Mutating a nanobody against a peptidase S9 family protein

The starting design is a 121-residue nanobody that sits across a helix, a loop and a strand of its target, a peptidase S9 prolyl oligopeptidase catalytic domain-containing protein from Sphingomonadaceae. Every structure and binding outcome here comes from computation, not experiment.

Target: MNLTPRDGGPVVLTGEPCSIPLPGGASVKALLYRAATRGPAASIVVCPGGMGTGMFEIVEWAASRLSAAGFHVVSMNYRGDLPTHDPDDISAAFDWLTRQPFADAGRIGLFGVSRGGNAVLRAAAADHRFKAVATFGAVSDFLQQAFGTAAFAPARHRLITGWLGDPVTNRAFYEKIQAIDHVQGIVQPLLLLHGEHDMHAPVEQSIMVRDKVVAAGNADVTLELFPVLGHFGEVVPSGFAYDHLASRFIPFFREKLG

Starting design: EVQLVESGGGLVKPGGSLRLSCAASGFTVEDNIMAWFRQAPGKEREFVSAIIRFGYTFYVDSVKGRFTISRDNAKNSLYLQMNSLRAEDTAVYYCAAIFVPRSGSKGKRYWGQGTLVTVSS

Folding the sequences together gives this model.
């Protein structure tokens, strides 16, 4: 999938390269965005979508805006192409942040886009040390995506099933790695942002997450739908779309991370 | 006015079954998030099961495979079929209706009075 901003050239990555160690000696690639602060401050782990082990370019717009707003940011990849260990990688980023003198370990949040939305929702359900969670265009139900694209988006269907396997024969794997089967464990404040014209992840992907988390007893859930936005902010100039989205998640993180 | 009235609780032996009912008035069960919660003595109220749009259902892990949530839109009622009951299922069971806007902030939650389920030999 190619993501090209409407109002500019190629995405320029502005974070400093670093590595997040994993148990057993492996690591994942990350970009560090330090905010100008006077002592330990809140940090956001930012998780991308895209192919392979994740694409930093997909979330640069969010990472840079969060850093400019005074949050330290770790934008991270995943250990593998398959999302099996995405939550474990995100928890390893938490552990790495607790060892950094600039980070306040009591004020770490999550932001994710697309696959990254799936990843942060799973991580938040499993690891309550993260204190606030926001997503844009989250993919929460890969079975629904796989079945829903078969007739109307055969190229997207082949992409999904080539990645995760046949949803009929591989159903148990889908249920293990898709956020919708785990989000009832999210007890933190949750902000779900979704474009109503999203042709890659239907808006129902976030509506169902909101409904399930609220039904399970978490009352601090907000769903914001954007009538003119798609999966990547299509319809409006990209910079304007990203500023509009950030105008919602920046105050959210300021309020909920304290 | 929104009202939720639970019934069907009682005393049952381990391994037995009960069917809880929740009659709703003042709104339609089909259009809203409907849930069962329970509260054991000395514990916080905990989520058990929910049913939302298009009949999609959720369960807490401890009851998955044993409990079945359903609704009857014609009777405007919510049900919880509880099979293979265990002592740890002993609690007051509450029906809940949760109203959320399509977009925006927090929804509004209404509770029934509860119905007691006791599982003991």
């Amino acid at each position: 999938m190619n993501l090209t901003p409407r109002d500019g050239g190629p995405v320029v990555l502005t974070g400093e390269p670093c590595s997040i160690p994993l148990p057993g000696g492996a690591s994942v690639k990350a970009l560090l965005y330090r905010a100008a602060t006077r002592g330990p401050a809140a940090s956001i782990v930012v998780c991308p979508g895209g192919m392979g082990t994740g694409m930093f370019e997909i979330v640069e717009w969010a990472a840079s805006r969060l850093s400019a707003a005074g949050f330290h940011v770790v934008s991270m990849n995943y250990r593998g192409d398959l999302p099996t260990h995405d939550p474990d990688d995100i928890s390893a980023a938490f552990d790495w942040l607790t060892r950094q003198p600039f980070a306040d370990a009591g004020r770490i949040g999550l932001f994710g886009v697309s696959r990254g939305g799936n990843a942060v929702l799973r991580a938040a359900a499993a690891d309550h040390r993260f204190k606030a969670v926001a997503t844009f265009g989250a993919v929460s139900d890969f079975l629904q995506q796989a079945f829903g694209t078969a007739a109307f988006a055969p190229a997207r269907h082949r992409l999904i099933t080539g990645w995760l396997g046949d949803p009929v024969t591989n159903r148990a794997f889908y249920e293990k790695i898709q956020a919708i089967d785990h989000v009832q464990g999210i007890v933190q404040p949750l902000l779900l942002l979704h474009g109503e014209h999203d042709m890659h992840a239907p808006v129902e992907q976030s509506i169902m997450v909101r409904d399930k988390v609220v039904a399970a007893g978490n009352a601090d859930v907000t769903l914001e739908l954007f009538p003119v936005l798609g999966h990547f902010g299509e319809v409006v100039p990209s910079g304007f779309a990203y500023d509009h989205l950030a105008s919602r998640f920046i105050p959210f993180f300021r309020e909920k991370l304290g | 006015e929104v009202q939720l009235v639970e019934s069907g609780g009682g005393l049952v032996k381990p391994g037995g079954s009960l069917r809880l009912s929740c009659a709703a008035s003042g709104f339609t069960v089909e259009d809203n998030i409907m849930a069962w919660f329970r509260q054991a003595p000395g514990k916080e109220r905990e989520f058990v099961s929910a049913i939302i749009r298009f009949g999609y259902t959720f369960y807490v892990d401890s009851v998955k495979g044993r409990f079945t949530i359903s609704r009857d839109n014609a009777k405007n009622s919510l049900y919880l079929q509880m099979n293979s009951l265990r002592a740890e299922d002993t609690a007051v069971y509450y029906c809940a209706a949760i109203f959320v806007p399509r977009s925006g902030s927090k929804g509004k939650r209404y509770w029934g009075q509860g119905t007691l389920v006791t599982v003991s030999s």

Residues are numbered sequentially along each chain, not by an antibody scheme. The binder's Ile33 in CDR1 rests on target Asp211 and Ala215, while its Tyr56 and Phe58 in CDR2 meet Met208 and Lys212 of the same helix. Framework residues Phe37 and Phe47 cover the end of that helix, from Ala215 to Gly217.

In CDR3, Ile98, Val100, Pro101 and Arg109 also contact the helix, and Lys106 lies on target Ala219. Binder Ser103 and Gly104 hydrogen-bond to the backbone of the target strand, and binder Arg102 forms a salt bridge with target Glu196.

1. Computed for F99L: weaker binding to the target. Phe99, in CDR3, has no steady target contact, yet with leucine there the binder cannot be placed confidently. The contacts do not explain this, though the ring may help to shape the loop. The starting design remains the running best.

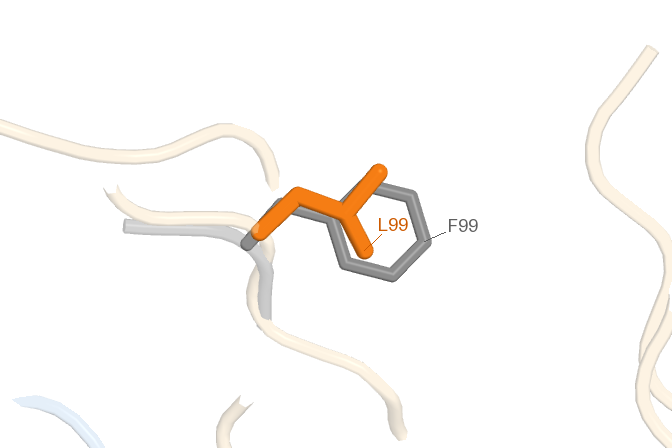
F99L, with the old side chain gray and the new one orange; target residues, blue in other close-ups, are too distant to be drawn. Only one of the repeated predictions is pictured each time, with dashes for its possible hydrogen bonds; a bond that most other predictions lack is treated as absent in the text.

2. For P101T, the predicted verdict is a large gain. Threonine keeps the backbone hydrogen bond that proline makes from CDR3 to target Arg210, and binder Ile98 loses its contact with target Ala215. Neither observation accounts for the gain. Removing the proline ring frees the backbone, which may let the loop settle more comfortably. P101T is carried forward.

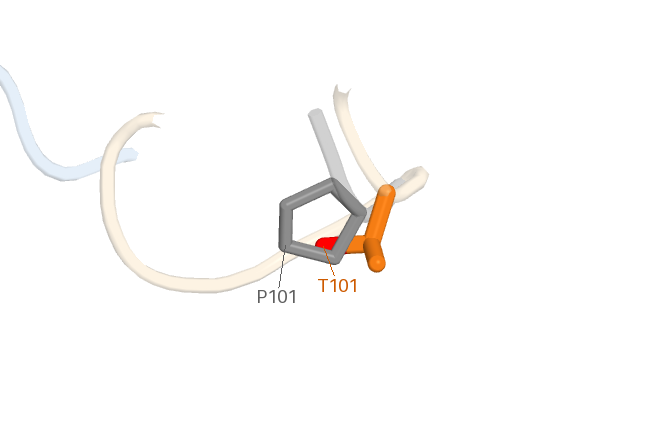
P101T, with no target residue near enough to be drawn.

3. Relative to the running best, V100T is predicted to bind far worse. Val100 in CDR3 lies against target Arg210, and the variant has no reliable pose. Threonine is nearly the same shape but replaces a methyl group with a hydroxyl, so this position probably needs a nonpolar surface. Valine stays.

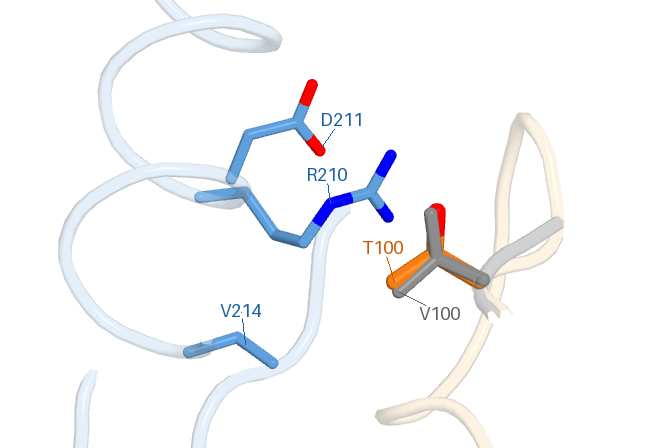
V100T beside target Arg210, Asp211 and Val214.

4. The binder is altered by Y56F, and its modelled grip is greatly loosened. Tyr56 in CDR2 rests on target Met208, whereas the phenylalanine variant cannot be positioned with confidence. Only a hydroxyl is removed, which suggests that it matters, although no hydrogen bond to the target is seen to explain why. Tyrosine stays.

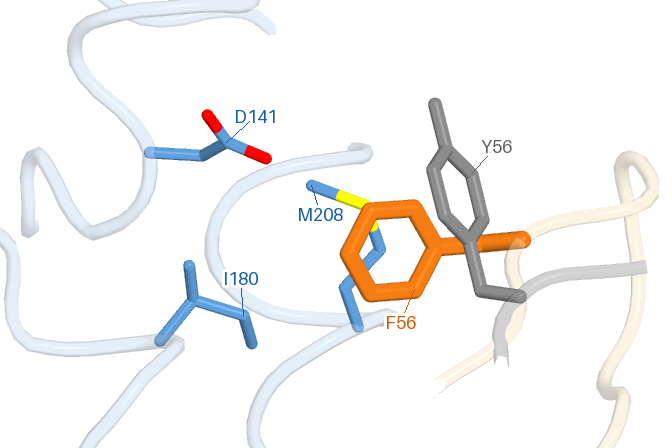
Y56F with target Asp141, Ile180 and Met208.

5. R102M sharply weakens predicted affinity for the target. Arg102 in CDR3 pairs with target Glu196 and leans on Leu225. Methionine offers a long, flexible chain without the charge, and no convincing complex emerges. Loss of the salt bridge is a likely cause, and the mutation is dropped.

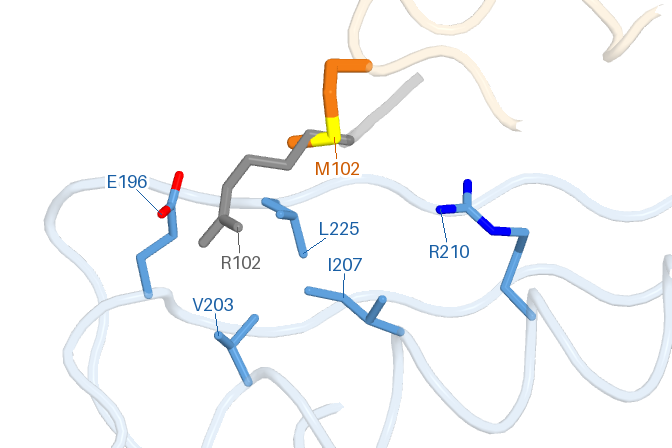
R102M laid onto the earlier design's pose, near target Glu196, Arg210 and Leu225.

6. In variant A35I, predicted affinity falls far below that of the running best. Ala35 in CDR1 only grazes target Ala215, and isoleucine packs against it. Binder Ile33 also gains contact with target Val214, and binder Phe54 with Glu204 and Ile207. However, framework Phe37 loses target Ala216 and Gly217, and framework Phe47 loses Ala215. The added bulk seems to lever the framework off the helix end, so alanine stays.

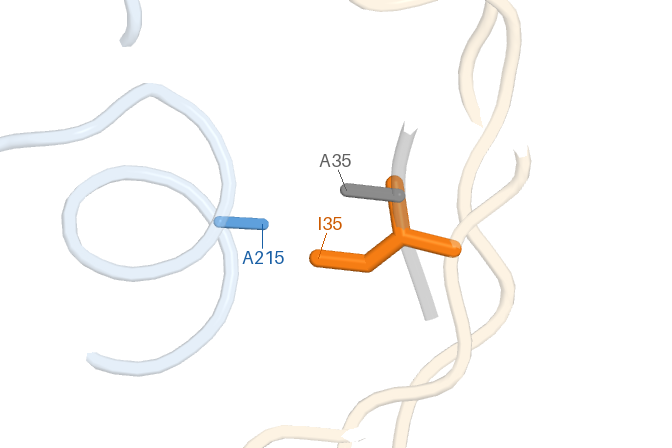
A35I next to target Ala215.

7. Computed for K106N: tighter binding to the target. In the running best, Lys106 of CDR3 touches target Ala219 and shares a backbone-to-backbone hydrogen bond with Val221. Asparagine keeps both, adds packing on target Asp220 and Val221, and hydrogen-bonds to the backbone of Asn218, Ala219 and Val221. Its short amide side chain appears well suited to this exposed main chain. K106N joins P101T.

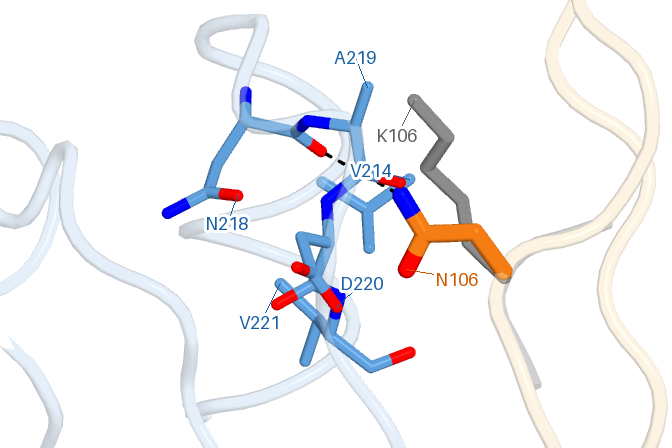
K106N with target Val214 and the stretch from Asn218 to Val221.

8. For I33F, the predicted verdict is a large loss. Ile33 in CDR1 fits against target Asp211 and Ala215, one helical turn apart, and with phenylalanine the binding mode becomes uncertain. The ring is plausibly too large for the space over the helix. Isoleucine is kept.

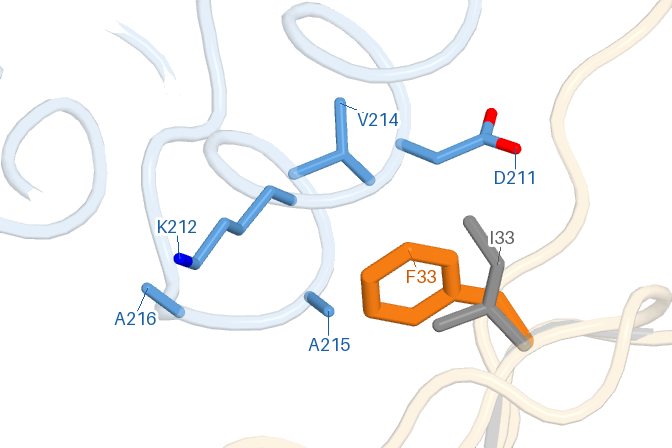
I33F laid onto the earlier design's pose, near target Asp211, Lys212 and Ala215.

9. Relative to the running best, S103F is expected to bind far worse. Ser103 in CDR3 touches target Leu225 and hydrogen-bonds to the backbone of Leu223 and Leu225. The variant finds no dependable placement, probably because phenylalanine both removes the hydroxyl and adds bulk beside the strand. Serine stays.

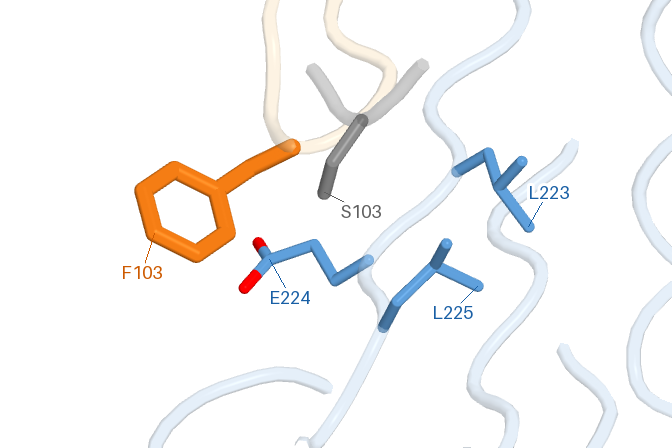
S103F beside target Leu223, Glu224 and Leu225.

10. Altering the binder by R102Y greatly loosens its modelled grip. The arginine's salt bridge to target Glu196 and its contact with Leu225 give way to an uncertain pose. An aromatic replacement thus fares poorly, as methionine does, which supports the inference that the positive charge matters. Arginine is kept.

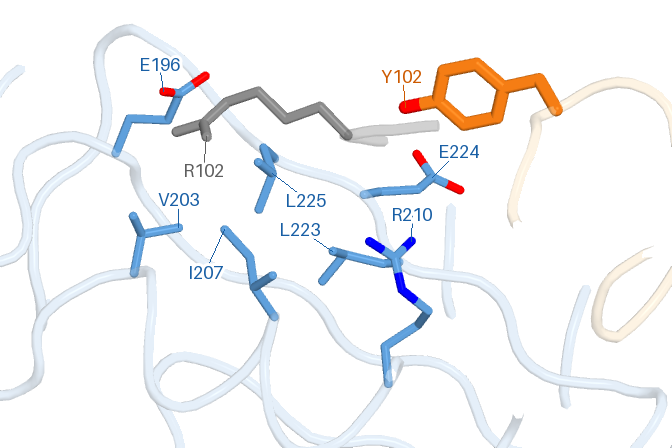
R102Y laid onto the earlier design's pose, near target Glu196, Arg210 and Leu225.

11. G104V strongly weakens predicted affinity. Gly104 in CDR3 pairs its backbone with that of target Leu223, and the valine variant cannot be seated reliably. A branched side chain may crowd this close approach or disfavor the backbone angles it needs. The mutation is not kept.

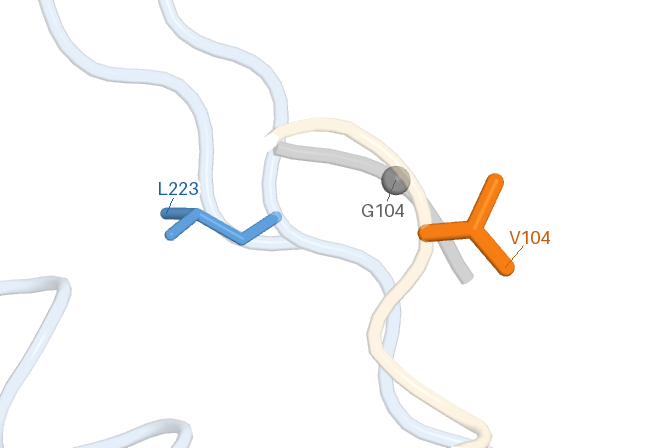
G104V next to target Leu223.

12. In variant G104Y, predicted affinity is far lower than in the running best. Tyrosine merely brushes target Arg210, and the backbone bond to Leu223 disappears. Binder Ser103 loses its own bond to Leu223, binder Arg102 trades target Leu225 for Ile207, and binder Tyr56 loses a contact with target Lys212. Together with the valine result, this suggests that the strand pairing depends on glycine's small size or flexibility. Glycine stays.

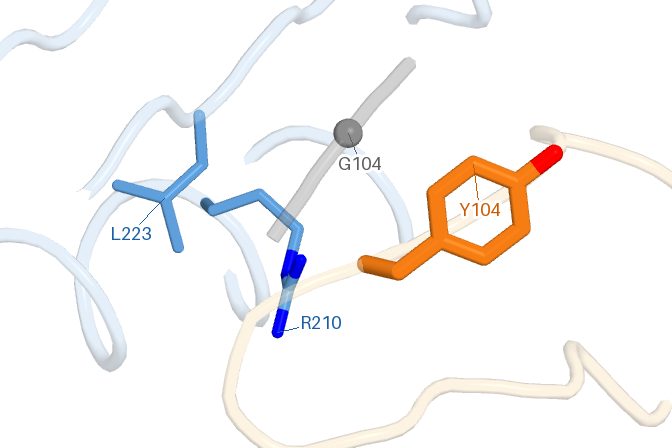
G104Y with target Arg210 and Leu223.

13. Computed for N106Y: much weaker binding to the target. Tyrosine lies on target Val214 and Ala219 and keeps a hydrogen bond to the Ala219 backbone. It gives up asparagine's bonds to Asn218 and Val221 and its packing on Asp220 and Val221, while binder Tyr56 again loses target Lys212. The ring apparently cannot replace the compact polar network, so asparagine stays.

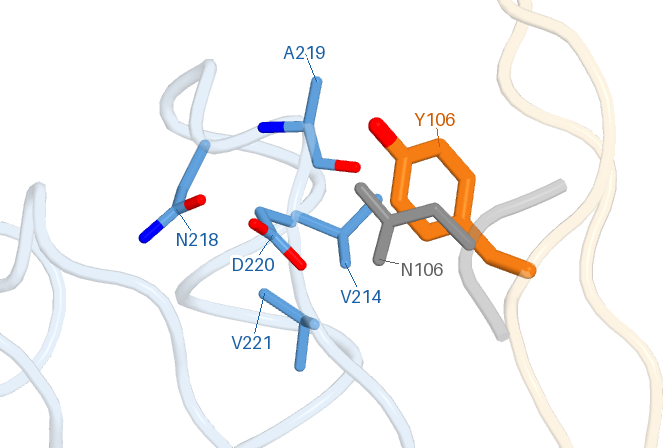
N106Y with target Val214 and residues Asn218 to Val221.

14. For G107I, the predicted verdict is a gain. Gly107 in CDR3 has no consistent target contact, whereas isoleucine reaches target Val214. Neighboring binder Asn106 loses its hydrogen bond and packing with target Ala219, along with its backbone pairing to Val221. The new hydrophobic contact seems to outweigh these losses, and G107I is carried forward.

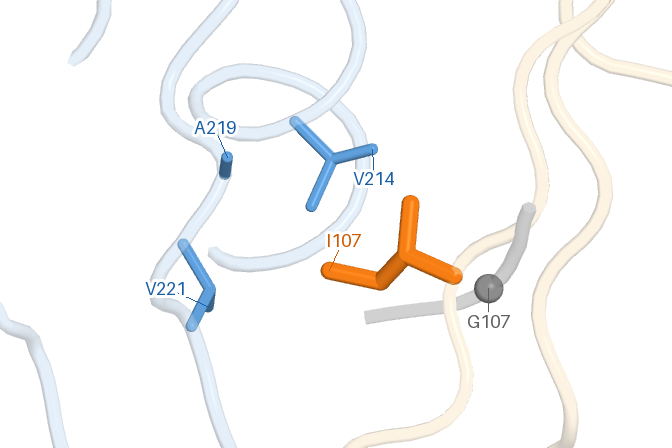
G107I with target Val214, Ala219 and Val221.

The best design overall carries P101T, K106N and G107I. It is predicted to bind far better than the start, and its interface is modelled with confidence.

Final design: EVQLVESGGGLVKPGGSLRLSCAASGFTVEDNIMAWFRQAPGKEREFVSAIIRFGYTFYVDSVKGRFTISRDNAKNSLYLQMNSLRAEDTAVYYCAAIFVTRSGSNIKRYWGQGTLVTVSS

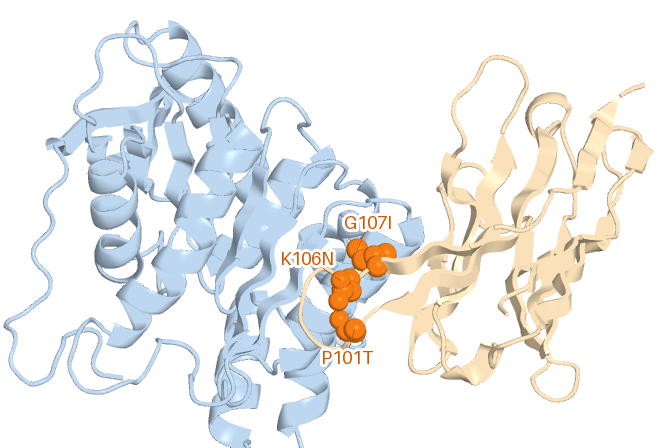
The whole final complex, with the target pale blue, the binder pale orange and the side chains that differ from the start as orange spheres.

The predictions favor a binder that covers the target helix while its CDR3 follows the adjoining strand. On the helix, binder Ile33, Phe37, Phe47, Tyr56, Phe58 and Val100 supply aliphatic and aromatic packing. In the final model, binder Ile52, Arg53 and Phe54 also gather around target Met208, and Arg53 forms a salt bridge with Asp211, though it lies near the like-charged Arg210. Binder Arg109 hydrogen-bonds to the target backbone at Val214 and Asn218.

Within CDR3, the predictions favor a positive charge at 102 for target Glu196, a small hydroxyl side chain at 103 and glycine at 104 for the strand, and a hydrophobic side chain at 107 for target Val214. They prefer threonine to proline at 101, for reasons the contacts leave open. At 106 they prefer asparagine to lysine or tyrosine, although those comparisons precede G107I, and Asn106 is not among the final interface contacts.

The changes to avoid, by these predictions, are added bulk at binder positions 33, 35, 103 and 104, and loss of the charge at 102. Even the conservative mutations F99L, V100T and Y56F lower predicted affinity, so a similar side chain is not necessarily a safe substitute here.